Mutations in a minibinder against a HEPN domain-containing protein

The target is a HEPN domain-containing protein from Gammaproteobacteria.

Target sequence: MAIKIPFTNREMKNAWDQNLRAVLQVKEQDRTNAHRLLLFYAVECGLKALIMKVKRQSRTDGLDSDILTHDINKLLKELHAQGDLVLRRTQMVPIKKNNRKSKDTRTVEPKDFNQMWRYGGQSTGGLSDKEIEAKLLKIVEWIKFELKKT

Starting binder sequence: GLSEEEKIRDMQEAKQAIVDLHDKLNKLADELDLDDEEREEVMDLFWDNVEPLLADFADTHDLEEFRKELEKLETAVLAMIASFVEARKAS

Predicted starting complex, target first:
């Protein structure tokens, strides 16, 4: 993983803020899958920070192991987020050893979008990379709203 | 010592440098028609070494040292890509 998973709630919020700033300072049309990877991590960190706030935990070692995953939909479910924030699967086309793209698509579940982008993959069906980015940004706005609640 | 604003700016610059290198490597992989296995090796080398560099930077806030180390990593990754291209010529 390119980005260290924070240990404390403060570290989780810092990772959320730093990764999100790195994405938002770039114009939407100039963003690449590298920015989308950072956006994925920002969303993950933000959702984990919210879970820690709700459960009144100051450290990640007090959380259920199922919650300490990259599965954004599972994190959203734990927080009772609206169903329209739930991410949908997409497809990608792998490149075979003979330097030709496979004719077979493979399904990429939302929990694996970070791995897709980490290894230079791109969405080729269902949702485009830009559409996935837009959905992640909707989750970002929801996280911002929820974090502001006192 | 660095102000909190300077630390934030320098962290953003470090993350931007990582993004720029990742984009460069993806573009090069596409131009050289690297297959999935070759891309996996390239990206494993890149990401596995970026994590400790970023962790060190978060502790030291030494942007110049981070840039120097990132350049060394770039050189190593480009050498790996070159080896894949050379192996292709031999086959």
């Amino acid at each position: 993983m390119a980005i260290k998973i924070p240990f404390t709630n403060r570290e989780m919020k810092n990772a959320w803020d730093q990764n999100l700033r790195a994405v938002l300072q770039v114009k939407e049309q100039d963003r690449t899958n590298a920015h989308r990877l950072l956006l994925f991590y920002a969303v993950e960190c933000g959702l984990k920070a919210l879970i820690m706030k709700v459960k009144r935990q100051s450290r990640t070692d007090g959380l259920d192991s199922d919650i300490l995953t990259h599965d954004i939909n599972k994190l959203l479910k734990e927080l009772h987020a609206q169903g329209d924030l739930v991410l949908r699967r997409t497809q990608m086309v792998p490149i075979k050893k003979n330097n030709r793209k496979s004719k077979d698509t493979r399904t990429v579940e939302p929990k694996d979008f970070n791995q897709m982008w980490r290894y230079g993959g791109q969405s080729t069906g269902g949702l485009s990379d830009k559409e996935i980015e837009a959905k992640l940004l909707k989750i970002v706005e929801w996280i911002k709203f929820e974090l502001k609640k006192t | 010592g660095l102000s909190e604003e300077e630390k934030i700016r320098d962290m953003q610059e470090a993350k931007q440098a990582i993004v720029d290198l990742h984009d460069k490597l993806n573009k090069l992989a596409d131009e050289l028609d690297l297959d999935d296995e070759e891309r996996e090796e390239v990206m494993d080398l890149f990401w596995d070494n970026v994590e400790p560099l970023l962790a060190d930077f978060a502790d030291t806030h030494d942007l110049e040292e981070f840039r120097k180390e990132l350049e060394k990593l770039e050189t190593a990754v480009l050498a790996m890509i070159a080896s894949f291209v050379e192996a292709r010529k031999a086959s």

Every structure and outcome described here is a computational prediction rather than a laboratory measurement.

The first variant combines the binder mutations D36E and D59N, both in helix 2. D36 lies against target P94 and I95 and hydrogen bonds to the I95 backbone, while D59 has no consistent contact. Predicted binding is stronger than for the starting design, and the variant becomes the running best. E36 still touches I95 and forms a salt bridge with target R106, whereas N59 makes no lasting contact. Binder D33 and D44 also gain salt bridges, to target K96 and R118 respectively. The longer reach of glutamate is a plausible cause, although this comparison cannot separate the two mutations.

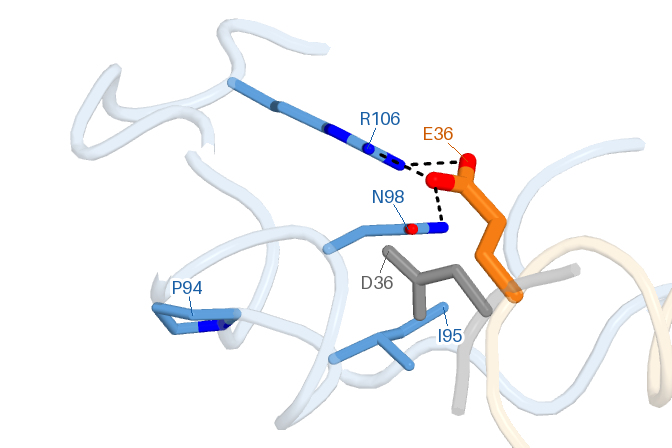
D36E is shown with target P94, I95, N98 and R106, with the old side chain in gray, the new one in orange and target residues in blue. Here and below, any dashes link polar atoms that lie close in one sampled model; the text goes by what most predictions agree on, which may be fewer bonds.

D44E lengthens a helix 2 aspartate that pairs with target R118 and both touches and hydrogen bonds to target Y119. The variant ranks lower and is set aside. E44 only grazes Y119, and binder D48 also loses its salt bridge to R118, which pairs with binder E51 instead. Since the charge is unchanged, the extra methylene probably carries the carboxylate past the point where it can serve both partners.

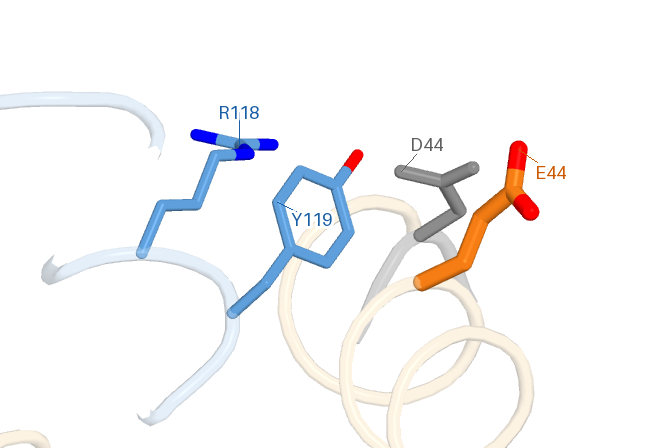
D44E is shown beside target R118 and Y119.

In helix 1, D23E alters a residue that rests against target T32 and hydrogen bonds to it. By the model, this variant is far less likely to bind, and D23 stays. No reliable placement of the binder emerges, so the cause is uncertain, but the site may lack room for a longer acid.

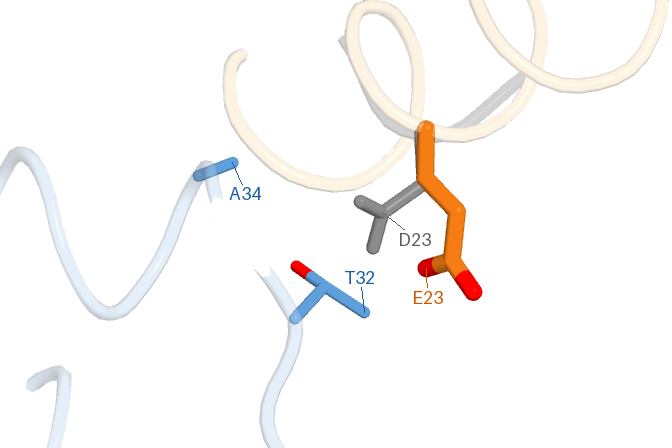
D23E appears with target T32 and A34.

W47D replaces a helix 2 tryptophan that lies against target L37 and R118. The mutation is expected to reduce affinity sharply and is not kept. The model cannot settle on a bound arrangement. A small, charged aspartate is presumably a poor substitute for a broad ring that can cover both a leucine and part of an arginine.

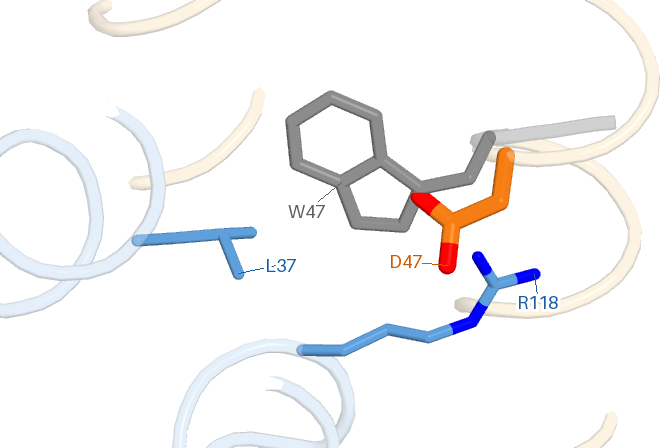
W47D is shown near target L37 and R118, with the variant laid onto the earlier design's pose.

N26Q extends a helix 1 amide that only brushes target G120. The variant ranks higher and becomes the running best. Q26 sits more fully against G120 and hydrogen bonds to the backbone of target R118. The added methylene seems to bring the amide within range of a main-chain partner that asparagine cannot reach.

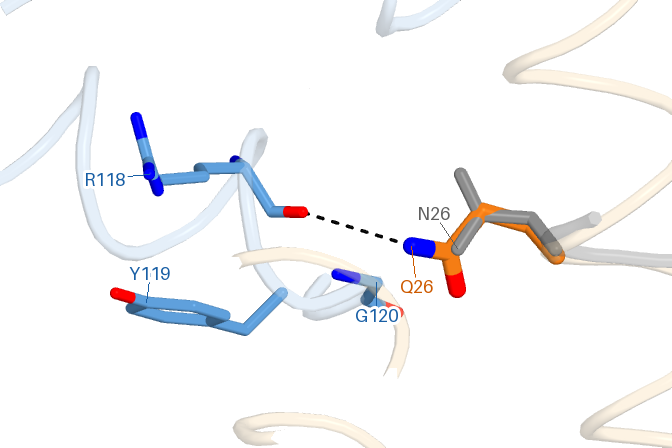
N26Q is drawn with target R118, Y119 and G120.

A55M enlarges a helix 2 residue that has no persistent contact with the target. Predicted binding is much weaker, and alanine is retained. M55 reaches target F7, M12 and A15, but the binder moves, losing the contacts of its Q12 with target R21 and Q25 and the hydrogen bond from its D23 to target T32. In this design, the new hydrophobic contacts appear to come at the cost of displacing helix 1.

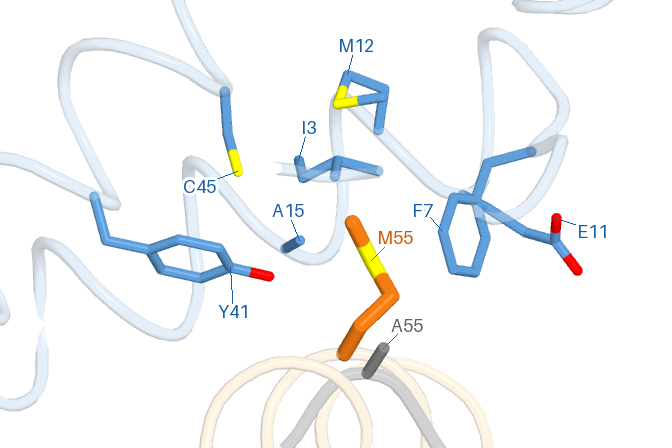
A55M is shown among target F7, M12, A15 and neighboring residues, with the old binder laid onto the new pose.

Another variant pairs K15F in helix 1 with D33E in the loop that follows it. K15 hydrogen bonds to target N19 and touches target A22, while D33 forms a salt bridge with target K96. The pair is less likely to bind, by the model, and neither mutation is kept. F15 contacts target Q18 and A22 but has no polar group for N19, and E33 lies against target N99 instead of K96. Binder I8 and Q12 also lose touch with target R21. Each mutation removes a polar interaction, so either or both could be responsible.

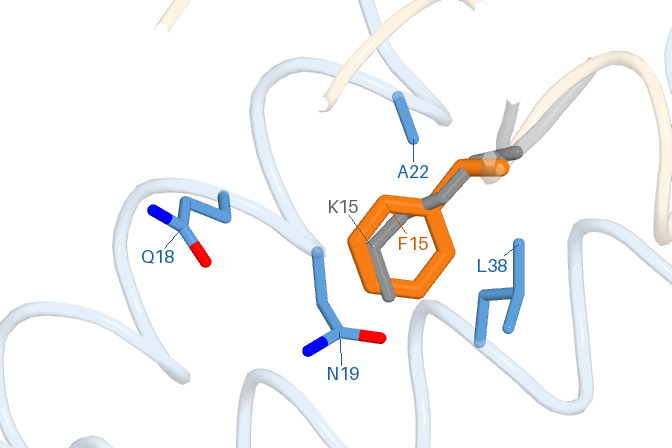
K15F is shown with target Q18, N19, A22 and L38.

M11Y introduces an aromatic ring in helix 1, where methionine leans on target Q18. The variant ranks far lower, leaving the running best unchanged. Its position on the target is too uncertain to yield contacts. One possibility is that the rigid ring does not fit a space suited to a slender, flexible chain.

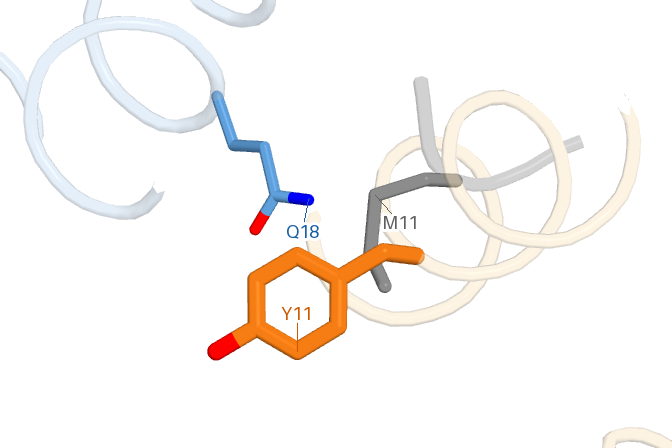
M11Y appears next to target Q18.

D33A removes the loop carboxylate that pairs with target K96. The model predicts much weaker binding, so D33 remains. A33 makes no stable contact, and the backbone hydrogen bond between binder E36 and K96 disappears too. The salt bridge probably helps hold this part of the binder against the target loop. Both alanine here and glutamate in the earlier double mutant give up that pairing.

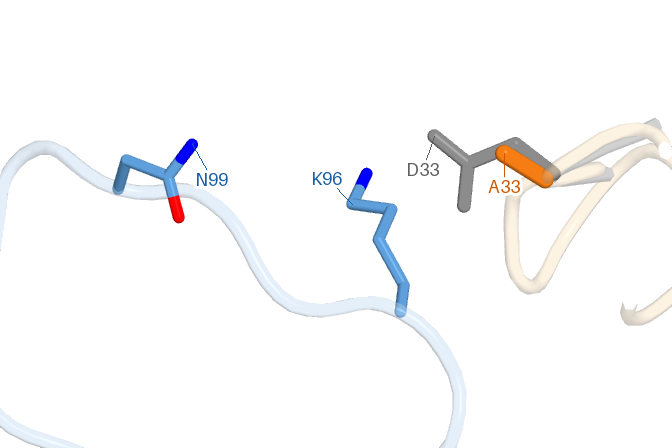
D33A is drawn with target K96 and N99.

R39Y changes a helix 2 arginine that lies along target I95. A large loss of affinity is expected, and the mutation is dropped. The prediction offers no dependable complex, so contacts cannot explain the result. Arginine can bend its aliphatic stem around a hydrophobic neighbor, which tyrosine may be too stiff to do.

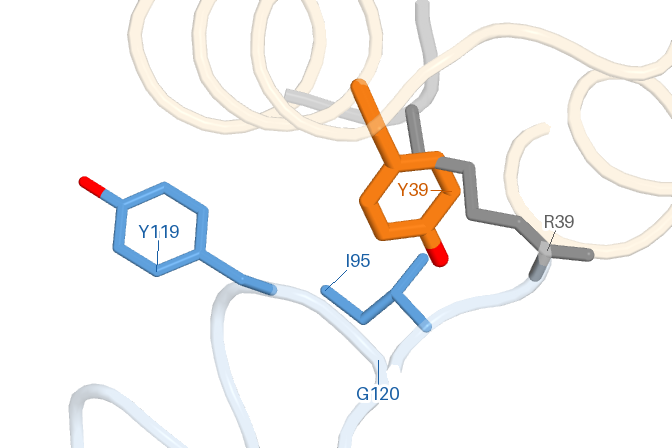
R39Y is shown near target I95, Y119 and G120.

E36D restores the starting residue at position 36 while leaving N59 in place. In the running best, E36 touches target I95, pairs with target R106 and shares a backbone hydrogen bond with target K96. The reversion ranks far lower and is discarded. D36 keeps only the I95 contact, and binder D33 and Q26 lose their bonds to K96 and the target R118 backbone. This single mutation isolates the value of glutamate, supporting the inference that its reach to R106 steadies the surrounding interface.

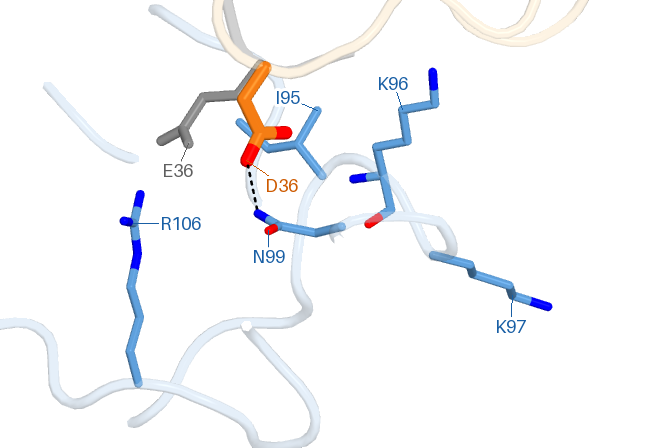
E36D appears with target I95, K96, K97, N99 and R106.

Q12A shortens a helix 1 residue that contacts target R21 and Q25 and hydrogen bonds to Q25 through its own backbone. By the model, binding becomes much less likely, and Q12 is retained. A12 touches only R21, and farther along the helix Q26 loses its hydrogen bond to the target R118 backbone. The glutamine side chain may help seat helix 1 by filling the space next to Q25.

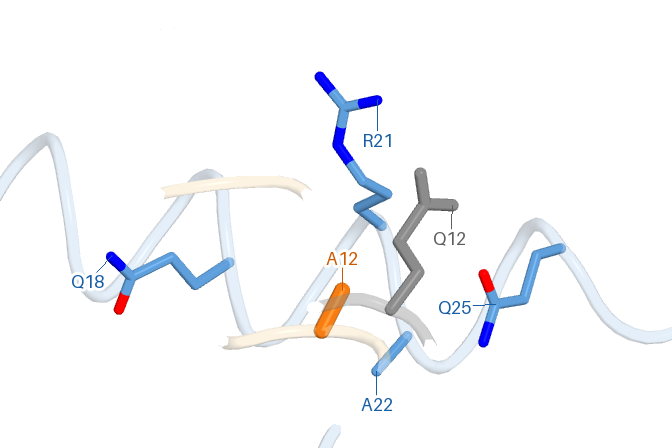
Q12A is shown with target Q18, R21, A22 and Q25.

K15H places an imidazole at the helix 1 position where lysine hydrogen bonds to target N19 and touches target A22. Predicted binding is much stronger, and this variant becomes the running best. H15 keeps the hydrogen bond and nestles against target N19, A22, V23 and L38. The binder settles into a different position, in which its E4 pairs with target R21, despite also approaching the like charge of target D17, and its D23 leaves target T32. Histidine probably suits this partly polar, partly hydrophobic site because it combines a compact ring with hydrogen bonding, whereas the phenylalanine tried earlier offers only a ring.

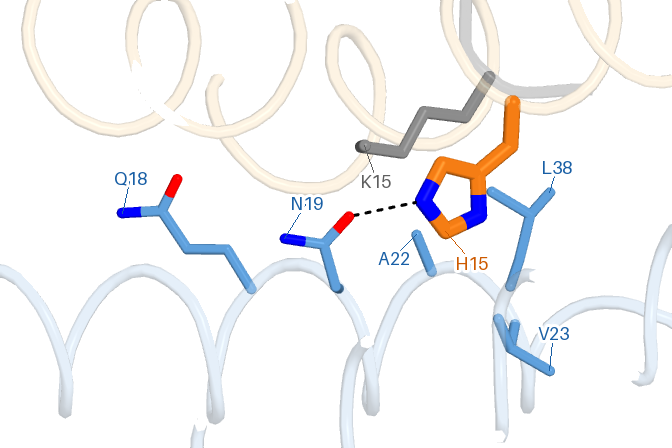
K15H is drawn among target Q18, N19, A22, V23 and L38.

A55I revisits position 55, where alanine now touches target F7. The ranking is essentially unchanged, and A55 stays. I55 contacts target F7, M12, A15 and Y41, but binder M11 loses touch with target N19 and binder I18 with target L38. As with methionine, gains here coincide with losses along helix 1, though this time they seem to balance. The milder outcome could reflect either the shape of isoleucine or the repositioned binder.

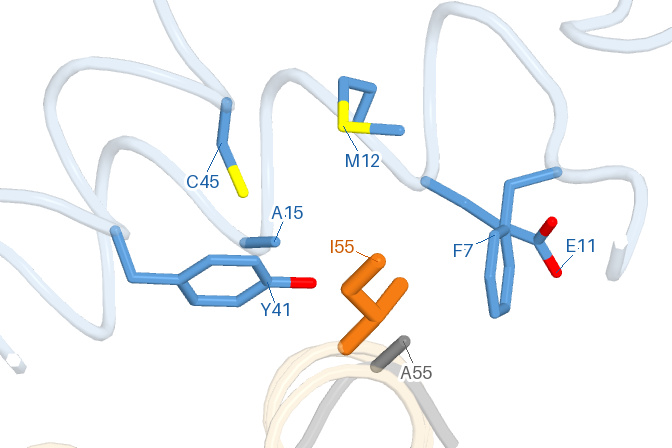
A55I is shown with target F7, M12, A15, Y41 and neighboring residues.

V19P alters a helix 1 valine that sits against target A34 and H35. The mutation is expected to reduce affinity greatly and is not carried forward. P19 retains both contacts and adds target L38, so its own contacts do not account for the drop. Proline lacks the backbone NH that a helix needs, and the resulting distortion may be why binder E4 and I8 lose their contacts with target R21 and Q18, respectively.

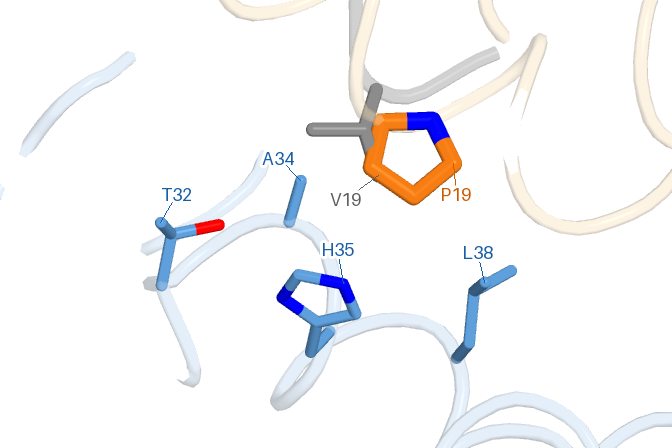
V19P appears beside target T32, A34, H35 and L38.

M11Q and L54A are introduced together. In helix 1, M11 now contacts target Q18, N19 and A22, and in helix 2, L54 rests on target Y41. Predicted binding is about the same, so the running best stands. Q11 keeps all three contacts and adds a hydrogen bond to N19. A54 leaves Y41 and bonds to N19 through its backbone, while binder A55 takes up contact with Y41. Glutamine, unlike tyrosine, may be slim enough to stand in for methionine, although the two mutations could have offsetting effects.

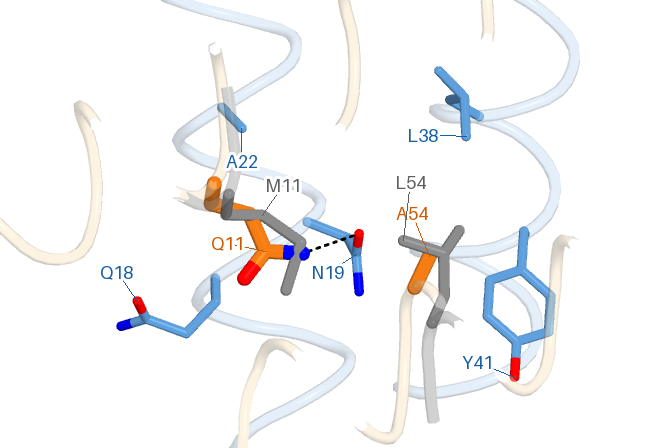
M11Q and L54A are shown with target Q18, N19, A22, L38 and Y41.

I18V trims a helix 1 side chain that contacts target L38. The variant ranks about level with the running best, which keeps I18. V18 makes only marginal contact with L38, and binder L54 loses target Y41, while binder A58 and N59 gain interactions with target Q18 and the target E11 backbone. The I18 contact seems to be either minor or readily compensated.

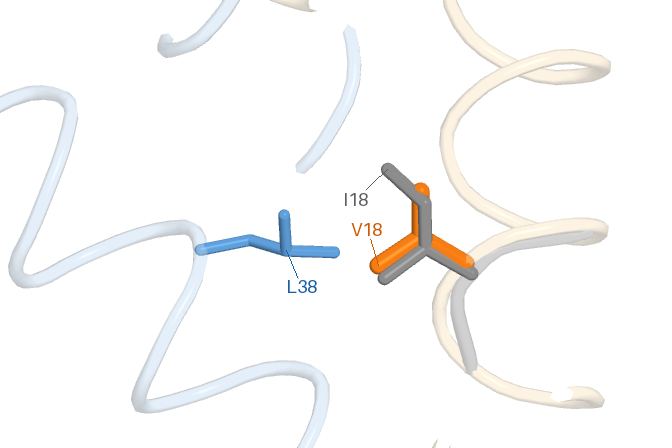
I18V is drawn next to target L38.

The best design overall carries K15H, N26Q, D36E and D59N. It ranks far above the starting design, and its interface is predicted with confidence.

Final binder sequence: GLSEEEKIRDMQEAHQAIVDLHDKLQKLADELDLDEEEREEVMDLFWDNVEPLLADFANTHDLEEFRKELEKLETAVLAMIASFVEARKAS

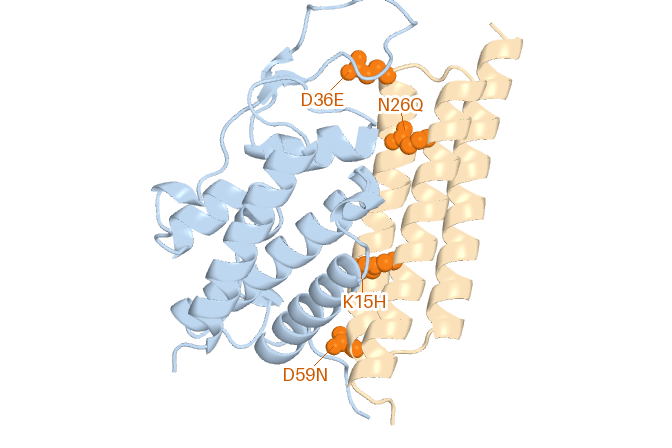
The final complex is shown with the target in pale blue, the binder in pale orange and the side chains that differ from the start as orange spheres.

Against this target, the predictions favor two helices with side chains closely matched in length to their partners. In binder helix 1, they favor histidine at 15 for the site around target N19 and L38, glutamine at 12 beside target Q25, and glutamine at 26 to reach the target R118 backbone. Position 11 appears to need a slim, flexible chain. In the loop and helix 2, they favor D33, E36 and D44 opposite target K96, R106 and R118, along with tryptophan at 47 over target L37 and R118 and arginine at 39 along target I95 and Y119.

Position 18 tolerates valine in the model, extra bulk at 55 brings no predicted benefit, and N59 has no demonstrated effect of its own. The predictions disfavor tyrosine at 11 or 39, proline at 19, and stripping back the side chains at 12, 33 or 47. They also warn against treating aspartate and glutamate as interchangeable: the longer acid is preferred at 36 and the shorter at 44 and 23, although position 23 is tested only before the binder moves away from target T32.